# Changes to a minibinder against a SnoaL-like protein

The target was a SnoaL-like domain-containing protein from Flavobacteriales, of which this sequence may be a single domain.

Target sequence: MNLPVIILELLKAQADFDSKAYSECFSDTALVYDENEIHKGPDEIMKWNEKTNKMYQTQLEVLEFATSNTTNILTTKGTGTFEGSPIVLKYHFELKDGKINSLKITA

Starting binder sequence: SRSEEDEAEIRELERQLARVEAKLEVVEKAAAMKDAGEDEDSIEAFLSENGAAGYMRSMLRKQRRNLNLMIDELRARQ

Backbone model:
């Protein structure tokens, strides 16, 4: 599996439900897009991840990783305490200087 | 054709979908209250009174989409 190191670190942080470590994977100006909502910068991303971890306890299984042009797409199976679990989620990453600069989550 | 197990699964998924849609309706109303400038305490009370405290609009929308896809897939087994 040829995952960039920062994506491996993000997956580890998510597996540990470590929202501080999760947020540290992002650049200071990073944006997370999730169903028409946007989280701007590590502090908002940390708080968003902490809330989702508390509510849903999502564990991710990697299904596929693909690079197309400048886009890195991680396809996952998310299992958690939410209705309709499991769910396939696609993580669309833009990486810059070893950090995540943009993340868009689609279902 | 669909089996009895598939039909039972569809019914369970439909129950899950109904619960998600009910929560989503409440959360969408709370978003409209925020857009209308209502104070955070009133919005939180509304969410709590309607059993939706802690539920995230973005997650509920993904759940709804996924549940519909799962149901559609099972129904296509004819």
């Amino acid at each position: 599996m040829n995952l960039p190191v920062i994506i491996l670190e993000l997956l580890k942080a998510q597996a540990d439900f470590d929202s501080k470590a999760y947020s540290e994977c992002f650049s200071d100006t990073a944006l997370v897009y999730d169903e028409n909502e946007i989280h701007k910068g590590p502090d908002e991303i940390m708080k968003w991840n902490e809330k989702t971890n508390k509510m849903y306890q999502t564990q991710l299984e990697v299904l596929e990783f693909a690079t197309s042009n400048t886009t890195n797409i991680l396809t996952t199976k998310g299992t958690g305490t939410f209705e309709g679990s499991p769910i396939v989620l696609k993580y669309h990453f833009e990486l810059k200087d070893g950090k995540i600069n943009s993340l868009k989550i689609t279902a | 054709s669909r089996s009895e197990e598939d039909e039972a699964e569809i019914r369970e998924l439909e129950r899950q979908l109904a619960r998600v849609e009910a929560k989503l309706e409440v959360v969408e109303k709370a978003a409209a209250m925020k857009d209308a400038g209502e104070d955070e305490d009133s919005i939180e009370a509304f969410l709590s009174e309607n059993g939706a405290a802690g539920y995230m609009r973005s997650m509920l929308r993904k759940q709804r989409r996924n549940l519909n896809l799962m149901i559609d897939e099972l129904r296509a087994r004819q």

Nothing was measured in the laboratory, so every structure and every effect on binding described here is a model's prediction.

1. The first design made the change Q63M in helix 3 of the binder, and computed binding stayed about level. The original glutamine lay against the target's F82 and formed a hydrogen bond to the backbone of its E83. Methionine gave up that bond, stayed beside F82 and also reached the target's Y56. A flexible, nonpolar side chain suits aromatic neighbors, so the added packing may have offset the lost polar contact. The starting sequence remained the baseline.

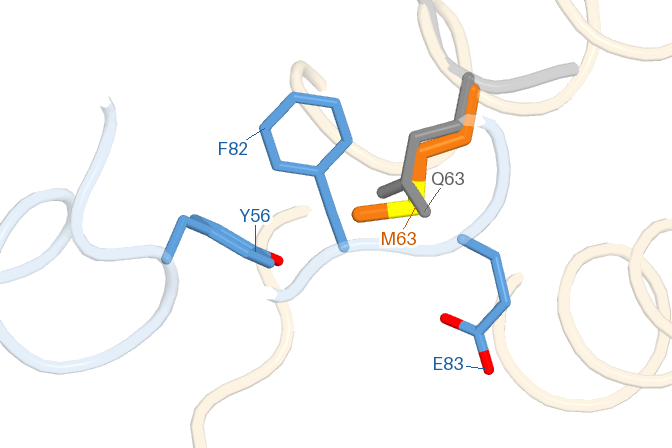
The Q63M change is shown with target residues Y56, F82 and E83, with the old side chain in gray, the new one in orange and the target's residues in blue. Dashes in these pictures mark polar contacts in a single prediction; a bond that most other predictions lack is treated as absent in the text.

2. R19H and Y55K were introduced together, and the calculation strongly disfavored the pair. In the baseline, R19 on the binder's helix 1 formed a salt bridge with the target's E83, while Y55, in a binder loop, rested against the target's M55. The variant could not be placed reliably on the target, so its new contacts were unknown. Histidine is shorter than arginine and mostly uncharged at neutral pH, which could have cost the salt bridge, and lysine replaced an aromatic ring with a positive charge. Either change could have been responsible.

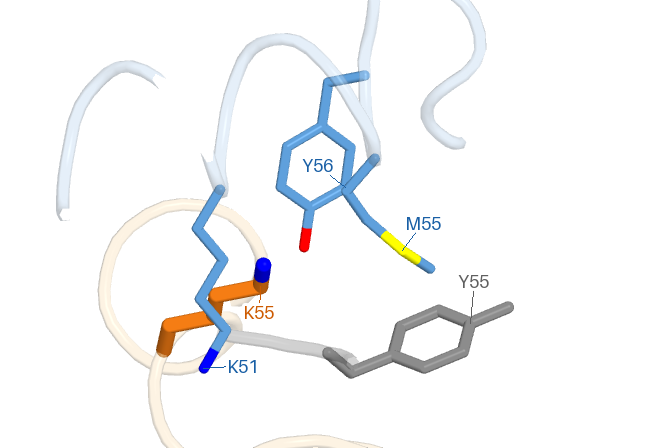
Y55K is shown near target residues K51, M55 and Y56, with the variant laid onto the earlier design's pose.

3. With Q16N in helix 1 and N66Q in helix 3, computed binding went down sharply. The binder's Q16 had touched the target's E83 and hydrogen-bonded to the backbone of G84. Its N66 had bonded to the backbone of the target's G84 and P86 and leaned on I87. Both changes kept the amide group but altered its reach, one shorter by a carbon and the other longer. No dependable binding mode emerged. Hydrogen bonds need a precise distance and angle, so length plausibly mattered, although the two changes could not be separated.

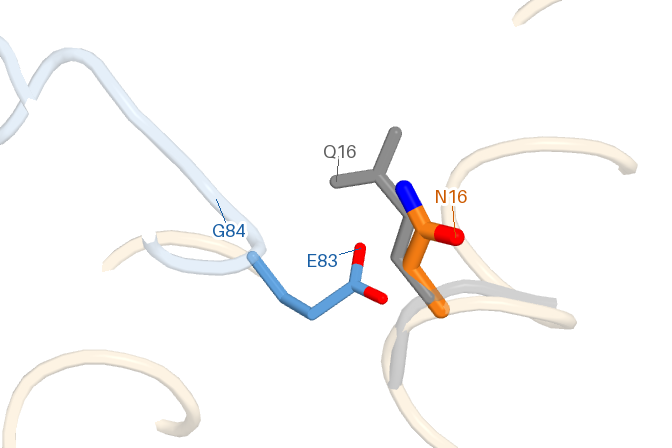
Q16N is shown beside target residues E83 and G84, with the variant superimposed on the earlier design's pose.

4. The single change L67P was heavily disfavored by the calculation. Leucine at this position in the binder's helix 3 had sat against the target's G84, and with proline the model no longer settled on a position for the binder. Proline lacks the backbone NH that a helix uses for hydrogen bonding, and it tends to introduce a kink. The damage may therefore have extended beyond one lost contact to the helix that carried much of the interface.

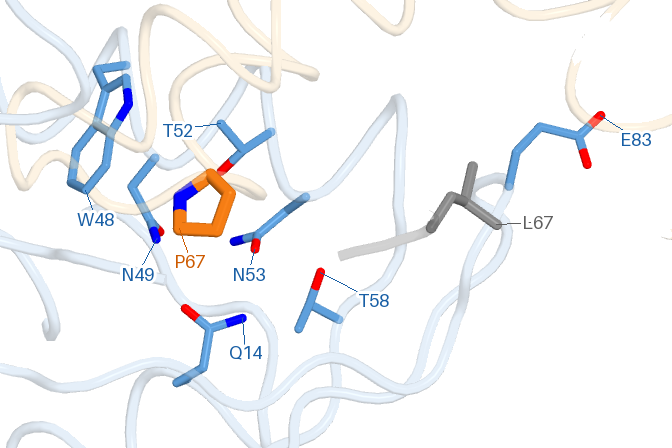
L67P is overlaid on the earlier design's pose, with target residues including W48, T52 and E83 drawn.

5. M59L, also in helix 3, sent computed binding far down. The binder's methionine had nestled against the target's Y56 and F82, whereas the leucine variant gave no trustworthy complex. Both side chains are hydrophobic and similar in size, but methionine is unbranched and flexible, and its sulfur interacts well with aromatic rings. The shorter, branched leucine probably could not fit the same space. A change that looks conservative in a sequence can still be a large one in shape.

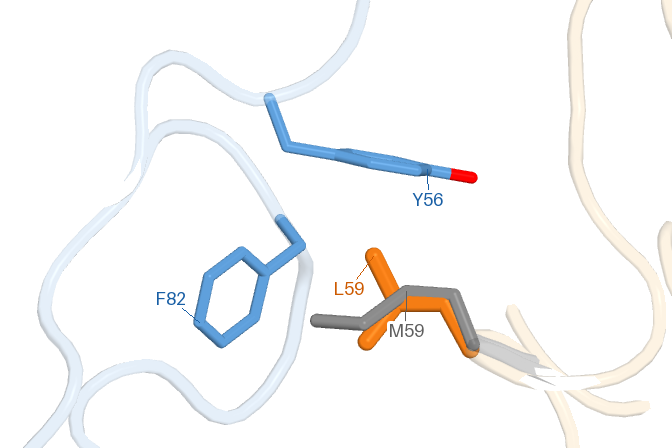
The M59L change is shown with target residues Y56 and F82.

6. The next design carried R19K, which the calculation neither favored nor disfavored. Like arginine, lysine formed a salt bridge with the target's E83, and it also lay against that residue. This suggested that a long, positively charged side chain was enough at this position on the binder's helix 1, without any special need for arginine's guanidinium group. With no clear gain, the baseline kept R19.

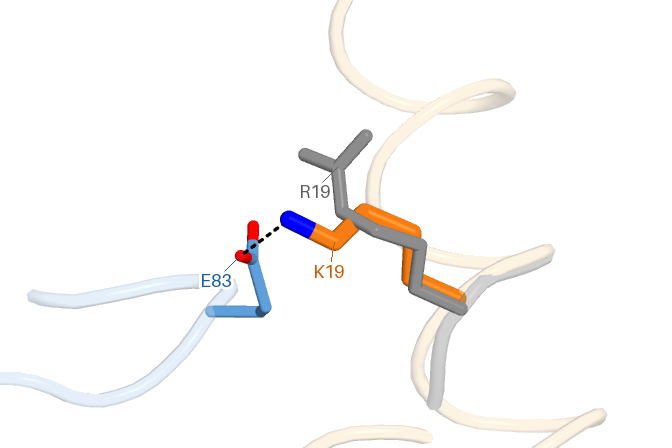
The R19K change is shown next to target residue E83.

7. L47R in helix 2 was combined with R65K in helix 3, and computed binding went up. Binder position 47 had no persistent contact with the target as either leucine or arginine. At binder position 65, lysine preserved the salt bridge to the target's E35 but lost arginine's contact with A107. The contacts thus did not explain the gain. An indirect effect on the binder's fold or surface charge was possible, but neither change was tested alone. This design became the baseline, and both changes were carried forward.

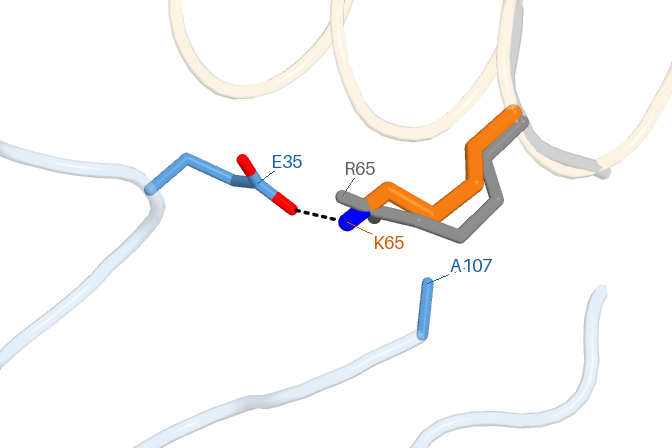
The R65K change is shown with target residues E35 and A107.

8. Q63M was tried again, now on the baseline containing R47 and K65, and this time the calculation disfavored it by a wide margin. The binder's Q63 had still been touching the target's F82 and bonding to the backbone of E83. In the variant, the binder shifted on the target and M63 found no lasting partner. Since the same change had been neutral in design 1, methionine was not simply incompatible with the site. Perhaps the glutamine's hydrogen bond mattered more in the new background, though the contacts did not show why.

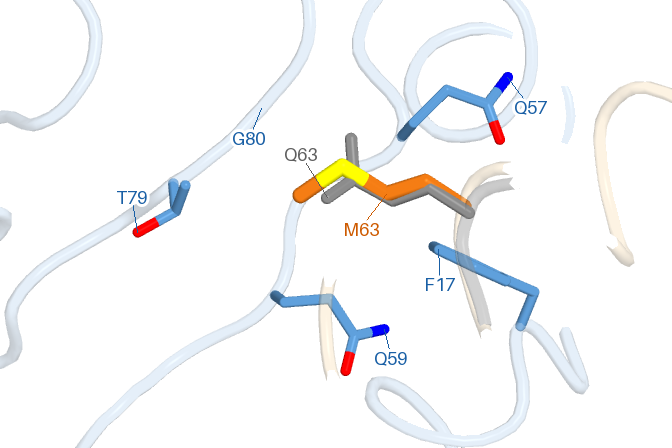
Q63M is shown with target residues F17, Q57, Q59, T79 and G80, with the old binder laid onto the new pose.

9. Pairing S58A with L67F, both in helix 3, lowered computed binding greatly. The binder's S58 had hydrogen-bonded to the target's D34 and sat close against D34 and E35, while its L67 met the target's G84. The model was unsure where this variant belonged. Alanine removed the hydroxyl needed for the hydrogen bond, and phenylalanine brought a large, rigid ring up to the target's loop. A lost bond, crowding or both could have accounted for the result.

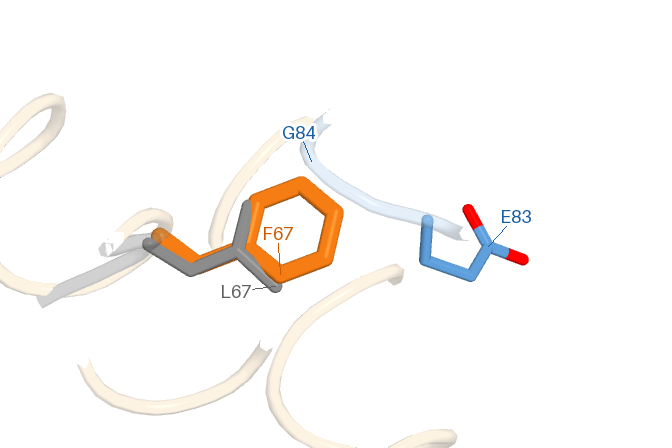
L67F is shown beside target residues E83 and G84, with the variant placed on the earlier design's pose.

10. The same two binder positions were changed to give S58V and L67N, and the calculation again came out strongly against the design. No reliable arrangement of the two proteins was found. Valine could not hydrogen-bond to the target's D34 as serine had, and its branching near the backbone is a modest handicap in a helix. Asparagine, also a poor helix former, put a polar group where leucine had met the target's G84. Both were plausible liabilities, and their shares of the loss were unknown.

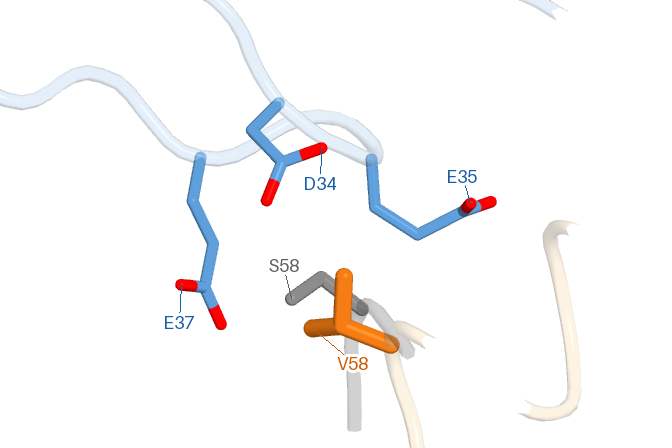
The S58V change is shown with target residues D34, E35 and E37.

11. S48A, in the binder's helix 2, left computed binding essentially unchanged. Neither serine nor alanine made a sustained contact with the target. Alanine generally suits helices, but any such benefit did not show up here, as might be expected for a small change away from the interface. The baseline retained S48.

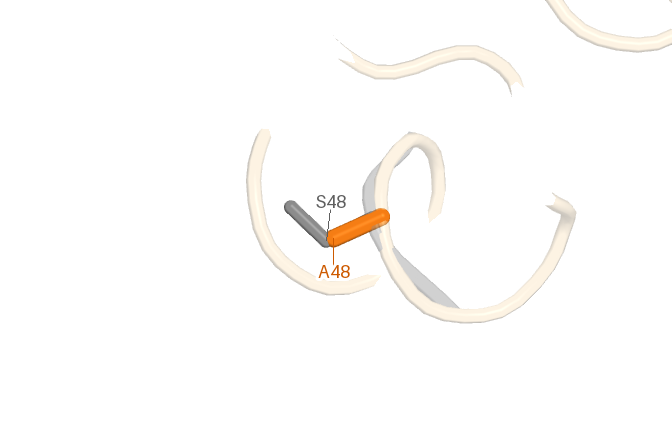
The S48A change is shown, with no target residue close enough to be drawn.

12. When M56K was made together with K62Y, computed binding fell a long way. The binder's loop residue M56 had fitted against the target's K51, T52 and Y56, with its backbone hydrogen-bonded to that tyrosine. In helix 3, the binder's K62 had formed a salt bridge with the target's D34 and stretched along E35, L89 and A107. The variant's placement was too uncertain to yield contacts. Lysine at 56 would have brought a positive charge near the target's K51, and tyrosine at 62 could not have kept the salt bridge. Either might have sufficed to cause the drop.

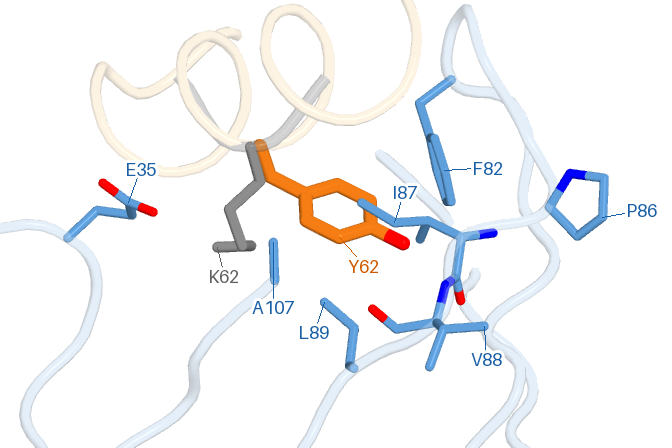
K62Y is overlaid on the earlier design's pose, among target residues including E35, I87, L89 and A107.

13. M56I on its own was also strongly disfavored by the calculation, and it produced no well-defined complex. Isoleucine kept the hydrophobic character of the binder's methionine, so hydrophobicity alone appeared insufficient. Being shorter and branched next to the backbone, it may have failed to reach across the target's K51, T52 and Y56, or disturbed the loop's backbone bond to that tyrosine. Together with design 12, this pointed to a preference for a long, flexible, uncharged side chain.

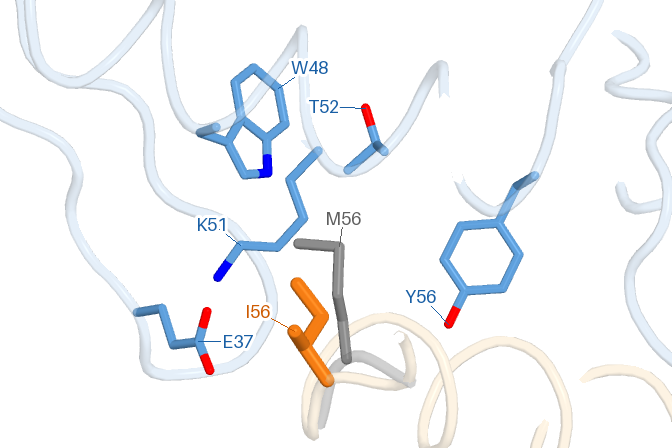
M56I is shown near target residues W48, K51, T52 and Y56, with the variant laid onto the earlier design's pose.

14. A design with Q16H and L67N showed a steep fall in computed binding. The binder's Q16 and L67 came from different helices, yet both had met the target's G84, the first through a hydrogen bond to its backbone and the second through packing. The model could not confidently locate the variant on the target. A histidine ring may not have reproduced the reach of glutamine's amide. However, L67N had also been present in the disfavored design 10, so Q16H could not be singled out.

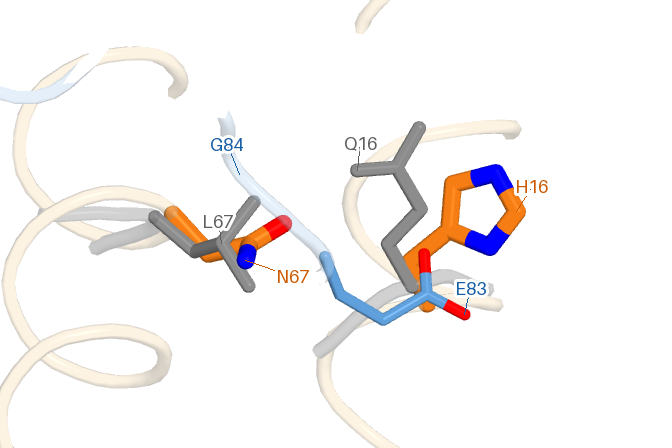
Q16H and L67N are shown around target residues E83 and G84, with the variant superimposed on the earlier design's pose.

15. S58N and R61L were made together in helix 3, and computed binding went down, though less drastically. Asparagine kept serine's hydrogen bond to the target's D34 and its contacts with D34 and E35. Leucine still touched the target's E35 but could not form arginine's salt bridge. Elsewhere, the binder's Q63 and L67 gained contact with the target's E83, which was not enough to compensate. The missing charge pair was the most visible explanation, although a cost from the larger residue at 58 could not be excluded.

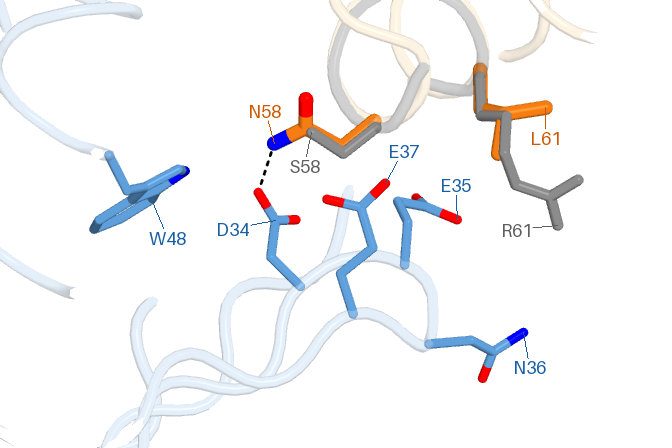
S58N and R61L are shown with target residues including D34, E35 and E37.

16. The change Y55E in the binder's loop was favored by the calculation. Tyrosine had only rested against the target's M55. Glutamate kept that contact and added a hydrogen bond to the target's Y56, a likely source of the gain, since a carboxylate is a good hydrogen-bond acceptor. Lysine, tried here alongside R19H in design 2, could not have accepted such a bond with its side chain. The aromatic ring was evidently dispensable, and this design became the baseline.

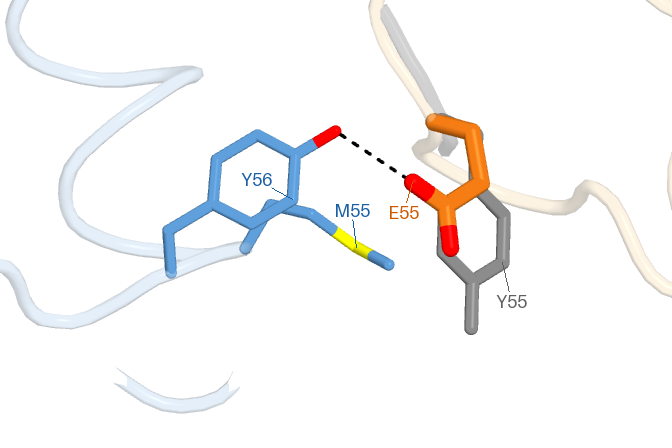
The Y55E change is shown with target residues M55 and Y56.

The best design overall was design 16, which carried L47R, Y55E and R65K. Its computed binding was far above that of the starting binder, and its interface was predicted with confidence. Most original contacts survived, although the final model no longer showed the hydrogen bonds from the binder's S58 to the target's D34 or from the binder's N66 to the target's P86.

Final binder sequence: SRSEEDEAEIRELERQLARVEAKLEVVEKAAAMKDAGEDEDSIEAFRSENGAAGEMRSMLRKQRKNLNLMIDELRARQ

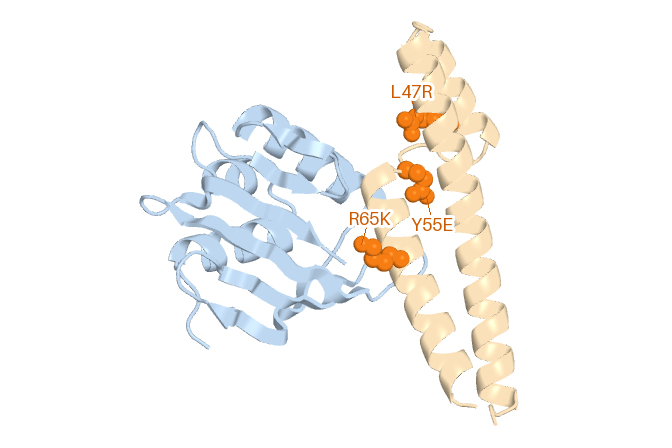
The whole final complex is shown with the target in pale blue, the binder in pale orange and the side chains that differ from the start as orange spheres.

Against this target, the predictions favor a binder that serves three neighboring patches. At the target's Y56 and F82, they favor flexible methionines at binder positions 56 and 59, with glutamate at 55 to touch the target's M55 and bond to its Y56. At the target's acidic D34 and E35, they favor positive side chains at binder positions 61, 62 and 65, with a small serine at 58. Around the target's E83 and G84, they favor arginine or lysine at binder position 19, the amides Q16, Q63 and N66 for bonds to the target's backbone, and V20 and L67 for packing. Binder V20 was never varied, and the preferences at 16, 58, 61, 62, 65 and 66 rest on paired changes, so these are less certain.

The predictions argue against replacing binder M56 with isoleucine or M59 with leucine, putting proline at 67 and, more tentatively, removing the charges that face the target's acidic residues or altering the reach of the amides. They also favor keeping the binder's Q63, because methionine there was tolerated in one background and very costly in another.